# Substitutions in a minibinder against bacterial histidyl-tRNA synthetase

The target is a bacterial histidyl-tRNA synthetase, or possibly one domain of it.

Target sequence: MKYQLLTKEQFEELHIEFANFLASQQIDKKQWEEIKMNNPEAAQEEMNIFSDLIWEKVLDKTSYIEHYSEKDLNLFKCNAEHMERILVKVEKENFNFLNKEDFNWFMDHTNDKSVSFLRGKKPYASEKNTEIFDLIQKGGIISKGTLFEAIIKIL

Starting binder sequence: MSDEEIKKYNRLTKPVRKDPYKSLANDPDIGLFPDDEEELKAGELSGELREAFEKSYDDTLEEAR

Every structure and binding outcome here was predicted by a model, and none was measured in an assay.

## 1. E39V

Glu39, in the binder's long loop, lay against the target's strand residues Ser116 and Leu118. With E39V, the mutant ranked better and became the running best. Val39 formed a backbone-to-backbone hydrogen bond with target Phe117 and contacted both that residue and Leu155. Valine favors an extended backbone, so it may have helped the loop pair with the strand while covering nonpolar surface.

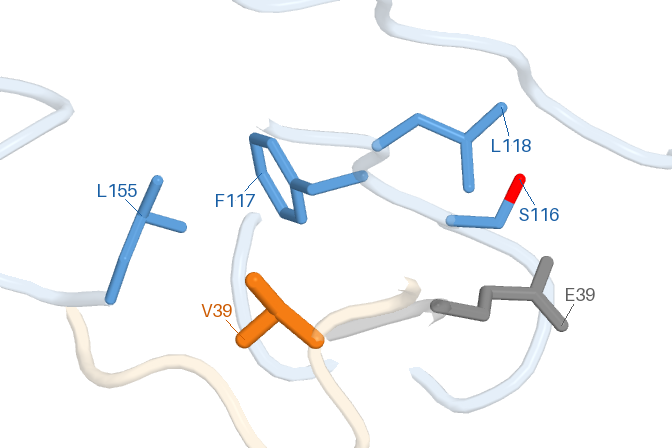
E39V near target Ser116, Phe117, Leu118 and Leu155, with the old side chain gray, the new one orange and target residues blue. Dashes in these pictures mark polar contacts in a single prediction; the text counts only contacts that most of the models share.

## 2. I30L, D36L, E37D

In the binder's loop, Ile30 touched target Phe76 and Leu135 and hydrogen-bonded through its backbone to Arg85. Asp36 formed a salt bridge with that arginine, and Glu37 paired backbones with target Arg119. The mutant ranked about the same. Leu30 shifted to target Lys122, Asp37 bonded to the Phe117 backbone, and Leu36 reached a largely nonpolar patch including Ile86, Phe117, Ile151 and Leu155. New packing may have offset the lost polar contacts.

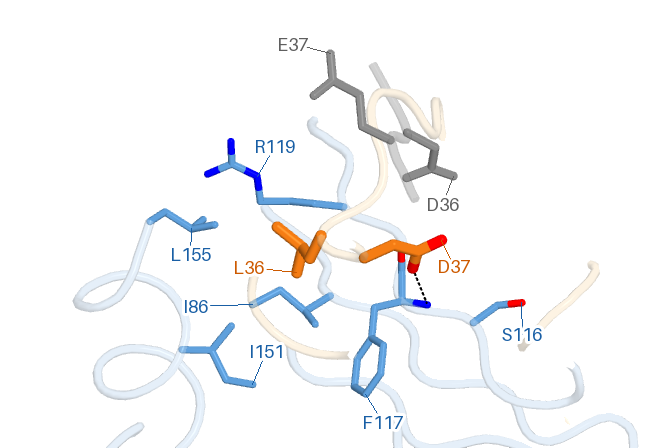
D36L and E37D near target Ile86, Phe117, Arg119 and Leu155, with the old binder laid onto the new pose.

## 3. D36P, E38D, R50M

Binder Asp36 paired with target Arg85, Glu38 rested against target Leu118, and Arg50, in the second helix, contacted target Met107 and formed a salt bridge with Asp108. By the model, this mutant was less likely to bind. Pro36 and Asp38 only grazed the target strand, while Met50 kept its neighbors without the charge pairing. Losing salt bridges with little packing in return is a plausible cause, though no substitution was isolated.

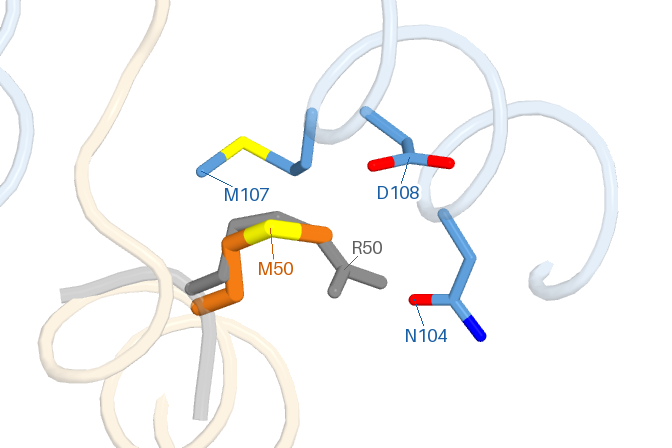
R50M beside target Asn104, Met107 and Asp108.

## 4. F33W

The binder's loop residue Phe33 sat among target Phe76, Met83, Arg85 and Gly120 through Lys122. Exchanging it for tryptophan left the ranking essentially unchanged, so the substitution was not kept. Trp33 held the same neighbors and added target Glu84. This strand surface apparently accommodates either aromatic ring.

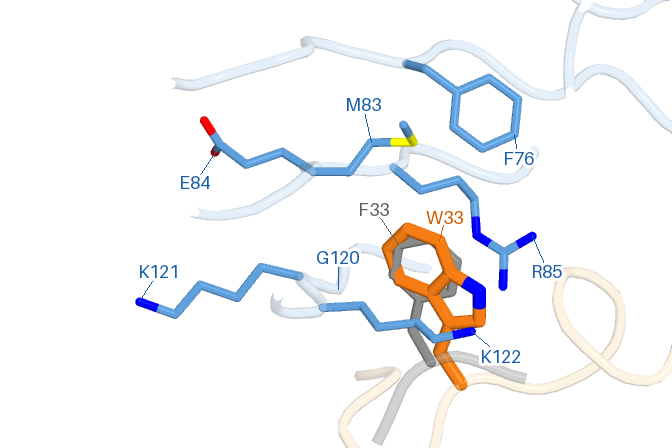
F33W among target Phe76, Met83, Glu84, Arg85 and Gly120 through Lys122.

## 5. E63D

Glu63, near the end of the binder's second helix, only brushed target Ile141. The mutant ranked level with the running best. Asp63 was just as peripheral, so shortening this acidic side chain probably changed little at the interface.

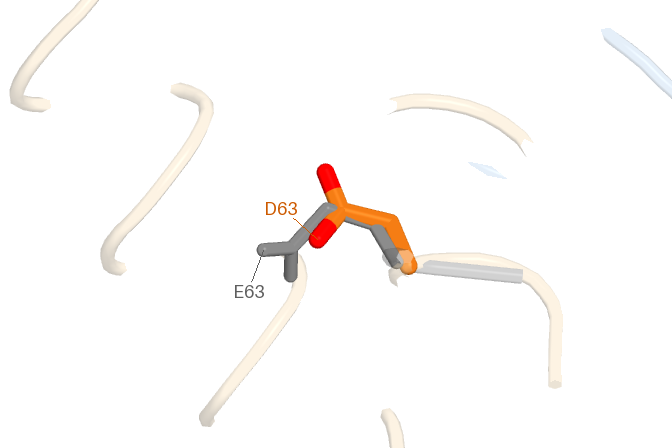
E63D, with no target residue close enough to be drawn.

## 6. E37Q, F53W, Y57I

Binder Glu37 paired backbones with target Arg119. In the second helix, Phe53 met target Met107, Thr146, Leu147 and Ala150, while Tyr57 contacted Lys100 and Phe103 and hydrogen-bonded to the backbone of Phe97 and Leu98. The mutant ranked worse. Gln37 lost the pairing, Trp53 exchanged target Ala150 for Tyr68 and Phe103, and Ile57 retained only Phe103. Isoleucine lacks tyrosine's reach and hydroxyl, which may have mattered, but the other substitutions could share the blame.

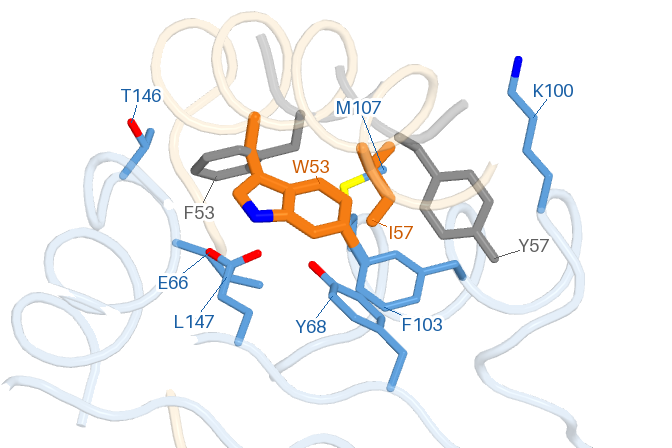
F53W and Y57I near target Tyr68, Lys100, Phe103, Met107 and Leu147.

## 7. I6T

Ile6, in the binder's first helix, leaned against target Ser143 and Lys144. Threonine here made no appreciable difference to the ranking. The smaller Thr6 barely reached that loop, suggesting that isoleucine's packing contributed little.

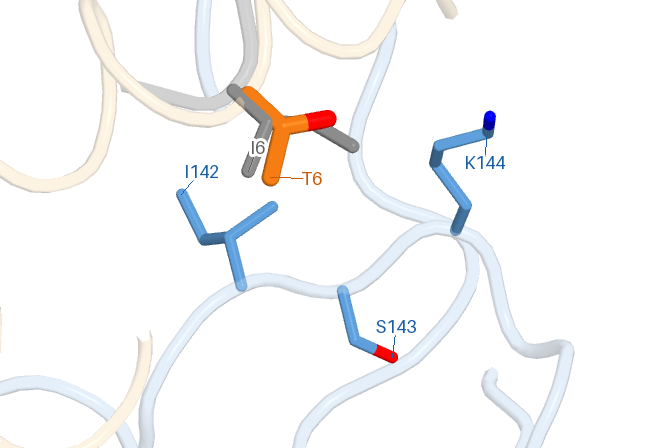
I6T beside target Ile142, Ser143 and Lys144.

## 8. D3N

Asp3, at the start of the binder's first helix, formed a salt bridge with target Lys144. The mutant was about as likely to bind, by the model. Neutral Asn3 kept only a faint contact with the lysine. Charge pairs at an interface's edge often add little because water competes for both partners, which may apply here.

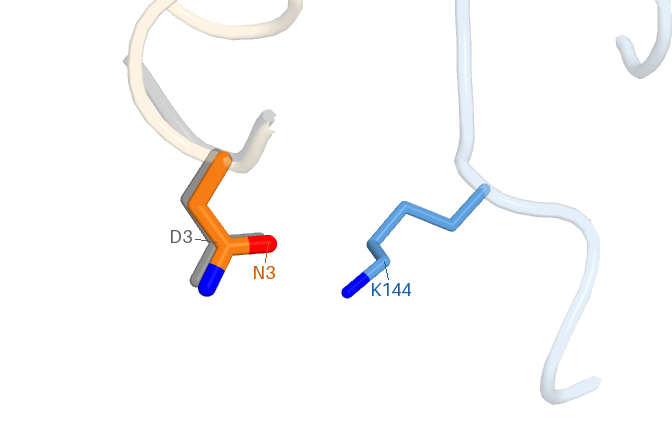
D3N beside target Lys144.

## 9. Y9M, N10R, L45P

In the binder's first helix, Tyr9 touched target Val58 and Lys61, and Asn10 hydrogen-bonded to the backbone of target Ile142. The loop residue Leu45 nestled among target Met107, Thr110, Ala150, Ile151 and Ile154. This mutant ranked far worse. Met9 and Arg10 preserved their predecessors' contacts, but Pro45 left the largely hydrophobic patch and touched only target Asp108. That loss, with proline's restricted backbone, is the leading suspect, although L45P was never tested alone.

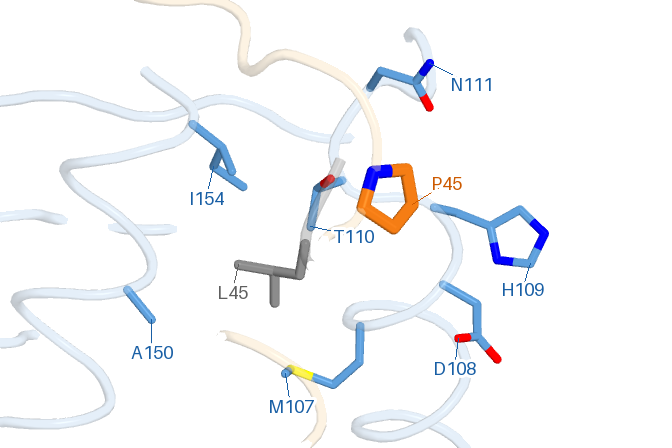
L45P near target Met107, Asp108, Thr110, Ala150 and Ile154.

## 10. K18M

The binder's loop residue Lys18 made a backbone-to-backbone hydrogen bond with target Gln137. The ranking held steady with methionine. Met18 made the same bond, as one would expect of a contact that does not use the side chain.

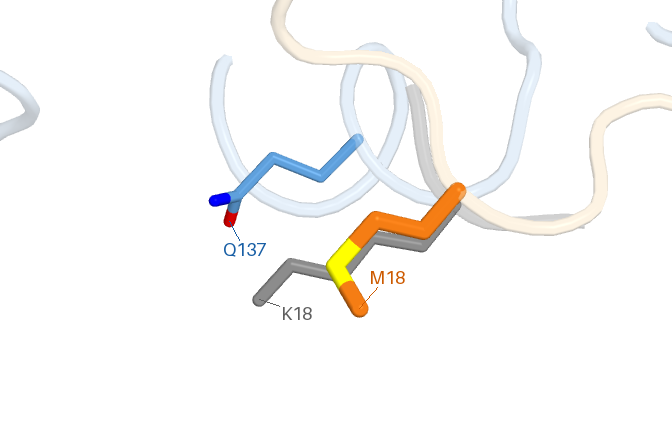
K18M beside target Gln137.

## 11. N10F

Binder Asn10 lay against target Ile142 and hydrogen-bonded to its backbone. With phenylalanine in its place, the model judged binding less likely. Phe10 contacted target Ile141 instead and lost the bond. Despite the neighboring isoleucines, this position seems to need a polar side chain that can satisfy the target's backbone.

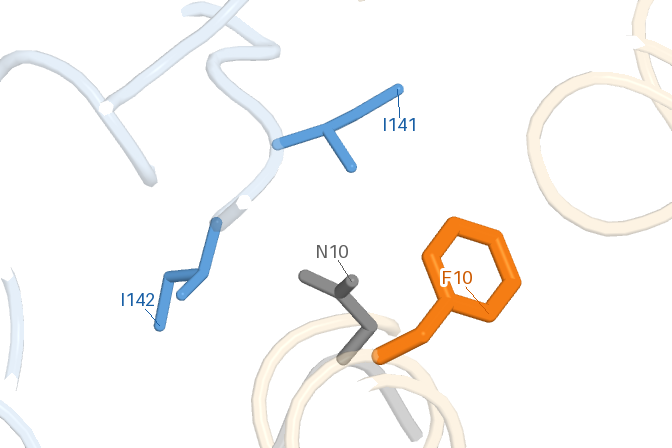
N10F beside target Ile141 and Ile142.

## 12. Y9L, V39E, E54Q

Binder Tyr9 contacted target Val58 and Lys61, Val39 paired with target Phe117 and touched Leu155, and Glu54, in the second helix, met target Asn104. Together these substitutions ranked about even with the running best. Leu9 traded target Lys61 for Ile142, Gln54 made only glancing contacts, and Glu39 lost the backbone pairing. Undoing E39V might have been expected to hurt. The other substitutions may have compensated, but the contacts do not settle this.

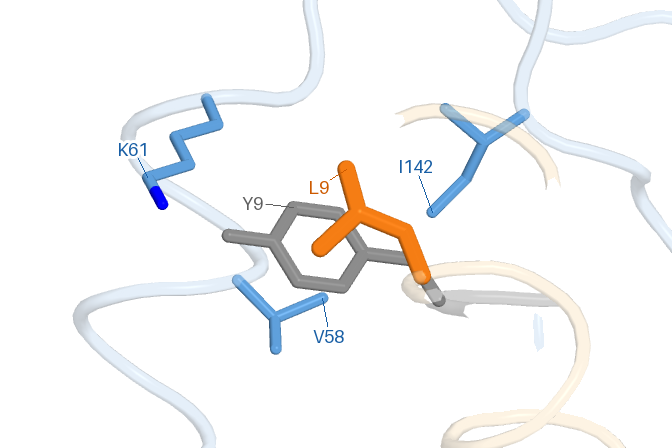
Y9L near target Val58, Lys61 and Ile142.

## 13. F33W, K41L, A42K

Along the binder's loop, Phe33 occupied the target surface around Phe76, Met83 and Arg85, Lys41 skimmed target Ile154, and Ala42 touched target Phe117. The mutant was more likely to bind, by the model, and became the running best, carrying all three substitutions forward with E39V.

Trp33 again added target Glu84. Leu41 settled against target Phe117 and Ile154, while Lys42 only brushed Ile154. Since F33W alone had been neutral, the gain probably involved positions 41 and 42, perhaps by presenting a larger nonpolar side chain to that patch. Their separate roles, and any cooperation with Trp33, remained untested.

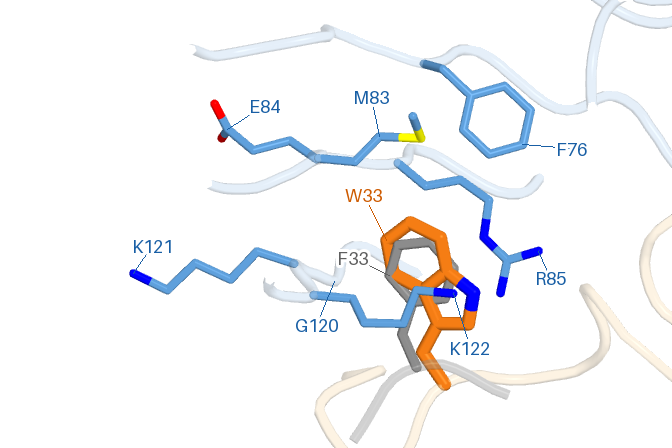
F33W among target Phe76, Met83, Glu84, Arg85 and Gly120 through Lys122.

## 14. R17Q, A25E, E37R

In the binder's loop, Arg17 touched target Gly139, Ala25 fitted against target Asp72 and Leu87, and Glu37 paired backbones with target Arg119. The combination ranked worse, even though Gln17 gained hydrogen bonds to the backbone of target Ile136 and Gly140 and Arg37 kept the pairing. Glu25 lost Leu87, and neighboring binder Leu24 lost contacts with target Asp72, Asn74 and Phe76. Placing an acid beside Asp72 may have pushed this segment away, though A25E was not isolated.

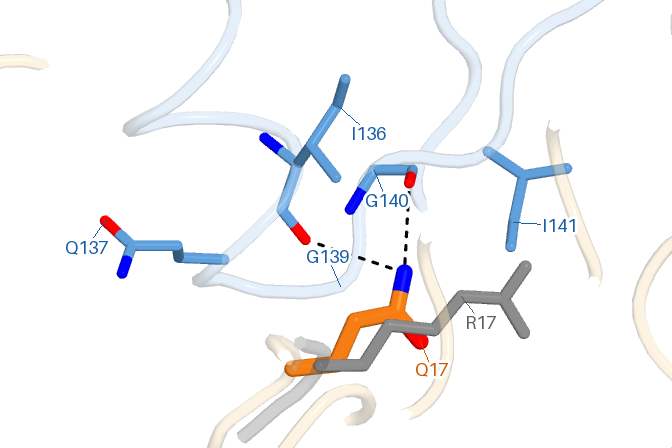
R17Q near target Ile136, Gly139 and Gly140.

## 15. N10F, V39W, T60H

Binder Asn10 bonded to the target's Ile142 backbone, and Val39 lay against target Phe117 and Leu155. Thr60, in the second helix, hydrogen-bonded to target Glu66 and touched Tyr68 and Ile141. By the model, the mutant was much less likely to bind.

Phe10 again lost its hydrogen bond. Trp39 kept the backbone pairing with Phe117 but lost the packing against it, and His60 bonded to the backbone of Glu66. N10F had already hurt alone, and the larger drop suggests that added bulk at 39 or 60 also fitted poorly.

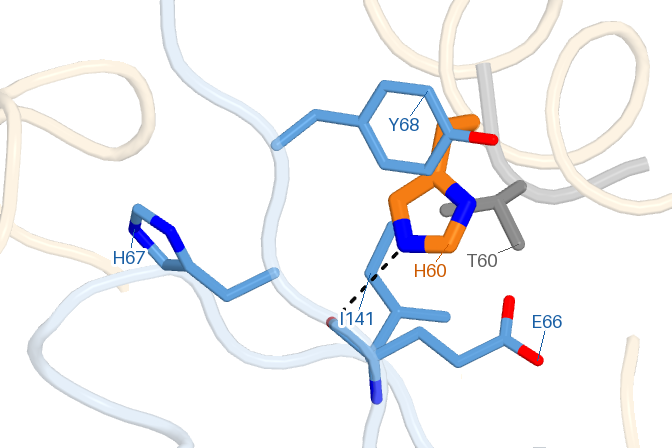
T60H near target Glu66, His67, Tyr68 and Ile141.

## 16. P20S, D35E, L40Y

The binder's Pro20 hydrogen-bonded through its backbone to target His67. Further along the loop, Asp35 grazed target Arg119 through Lys121, and Leu40 grazed target Leu155. The ranking stayed about the same. Ser20 preserved the bond, while Glu35 and Tyr40 remained marginal, so there was probably little to gain or lose.

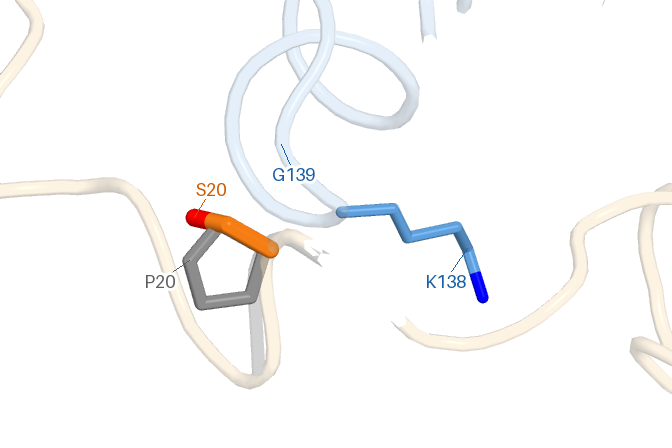
P20S near target Lys138 and Gly139.

## 17. D35Y

Binder Asp35 was only loosely in contact with target Arg119, Gly120 and Lys121. Tyrosine there ranked worse. Tyr35 was equally loose, so its own contacts do not explain the result, though binder Leu24 lost its backbone bond to target Asp72. Because glutamate had been tolerated, negative charge near this basic stretch may help.

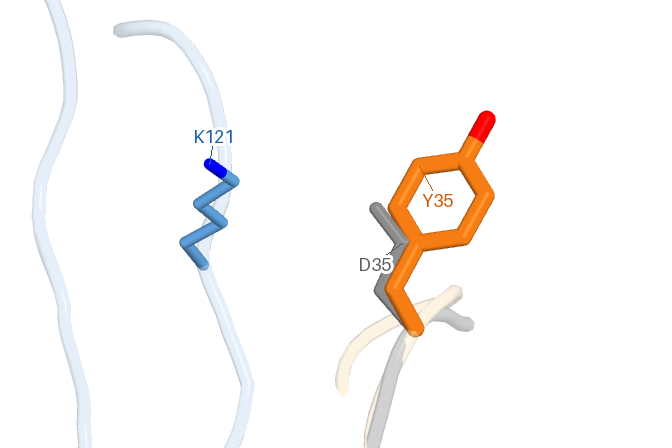
D35Y beside target Lys121.

## 18. D3L, R17I, P20E

Binder Asp3 paired with target Lys144, Arg17 touched target Gly139, and Pro20 made its backbone bond to target His67. The mutant ranked below the running best. Leu3 had no persistent target contact, whereas Ile17 and Glu20 kept the old ones. Elsewhere, binder Asp29 lost its salt bridge to target Lys138. Removing Asp3's charge had been harmless with D3N, so a disturbed loop may have contributed, but the cause is unclear.

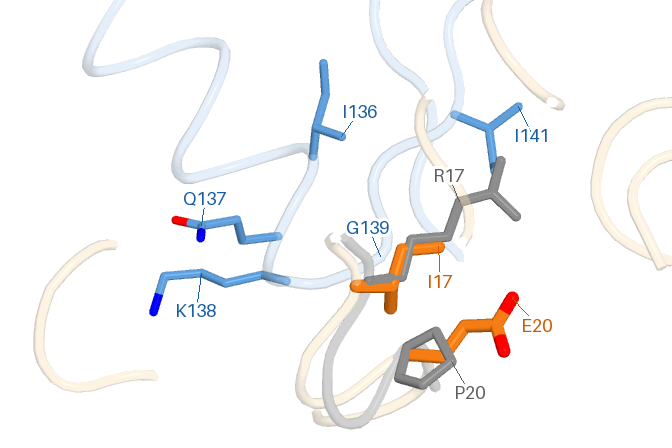
P20E and R17I near target Gln137, Lys138, Gly139 and Ile141.

## The final design

Mutant 13 was the best overall, carrying F33W, E39V, K41L and A42K. It ranked far better than the starting binder, and the model was confident in its interface.

Final binder sequence: MSDEEIKKYNRLTKPVRKDPYKSLANDPDIGLWPDDEEVLLKGELSGELREAFEKSYDDTLEEAR

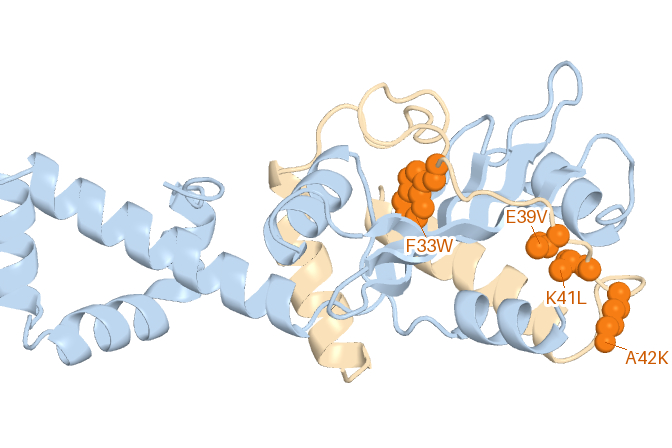
The final complex, with the target pale blue, the binder pale orange and side chains that differ from the start as orange spheres.

## What this target wants from a binder

The predictions favor a loop that follows the target's strand, pairing backbones with Phe117 and Arg119 and presenting aliphatic side chains to Phe117, Ile154 and Leu155. Valine at binder position 39 helped alone, though its reversal was tolerated in combination, and leucine at 41 came with the other gain. Position 33 accepts phenylalanine or tryptophan.

The predictions also favor keeping a hydrogen-bonding side chain such as Asn10 against target Ile142, and an acid at binder position 35. Evidence from combined substitutions, which is less certain, supports binder Leu45 and Phe53 on the nonpolar surface around target Met107, Arg50 beside target Asp108, and Tyr57 reaching the backbone of target Phe97 and Leu98. It likewise supports small residues at binder positions 25 and 60. Positions 3, 6, 18 and 63 each tolerated a substitution.

The clearest changes to avoid, by the model, are phenylalanine at binder position 10 and tyrosine at 35. Proline at 36 or 45, an acid facing target Asp72, and bulky rings at 39 or 60 are also suspect.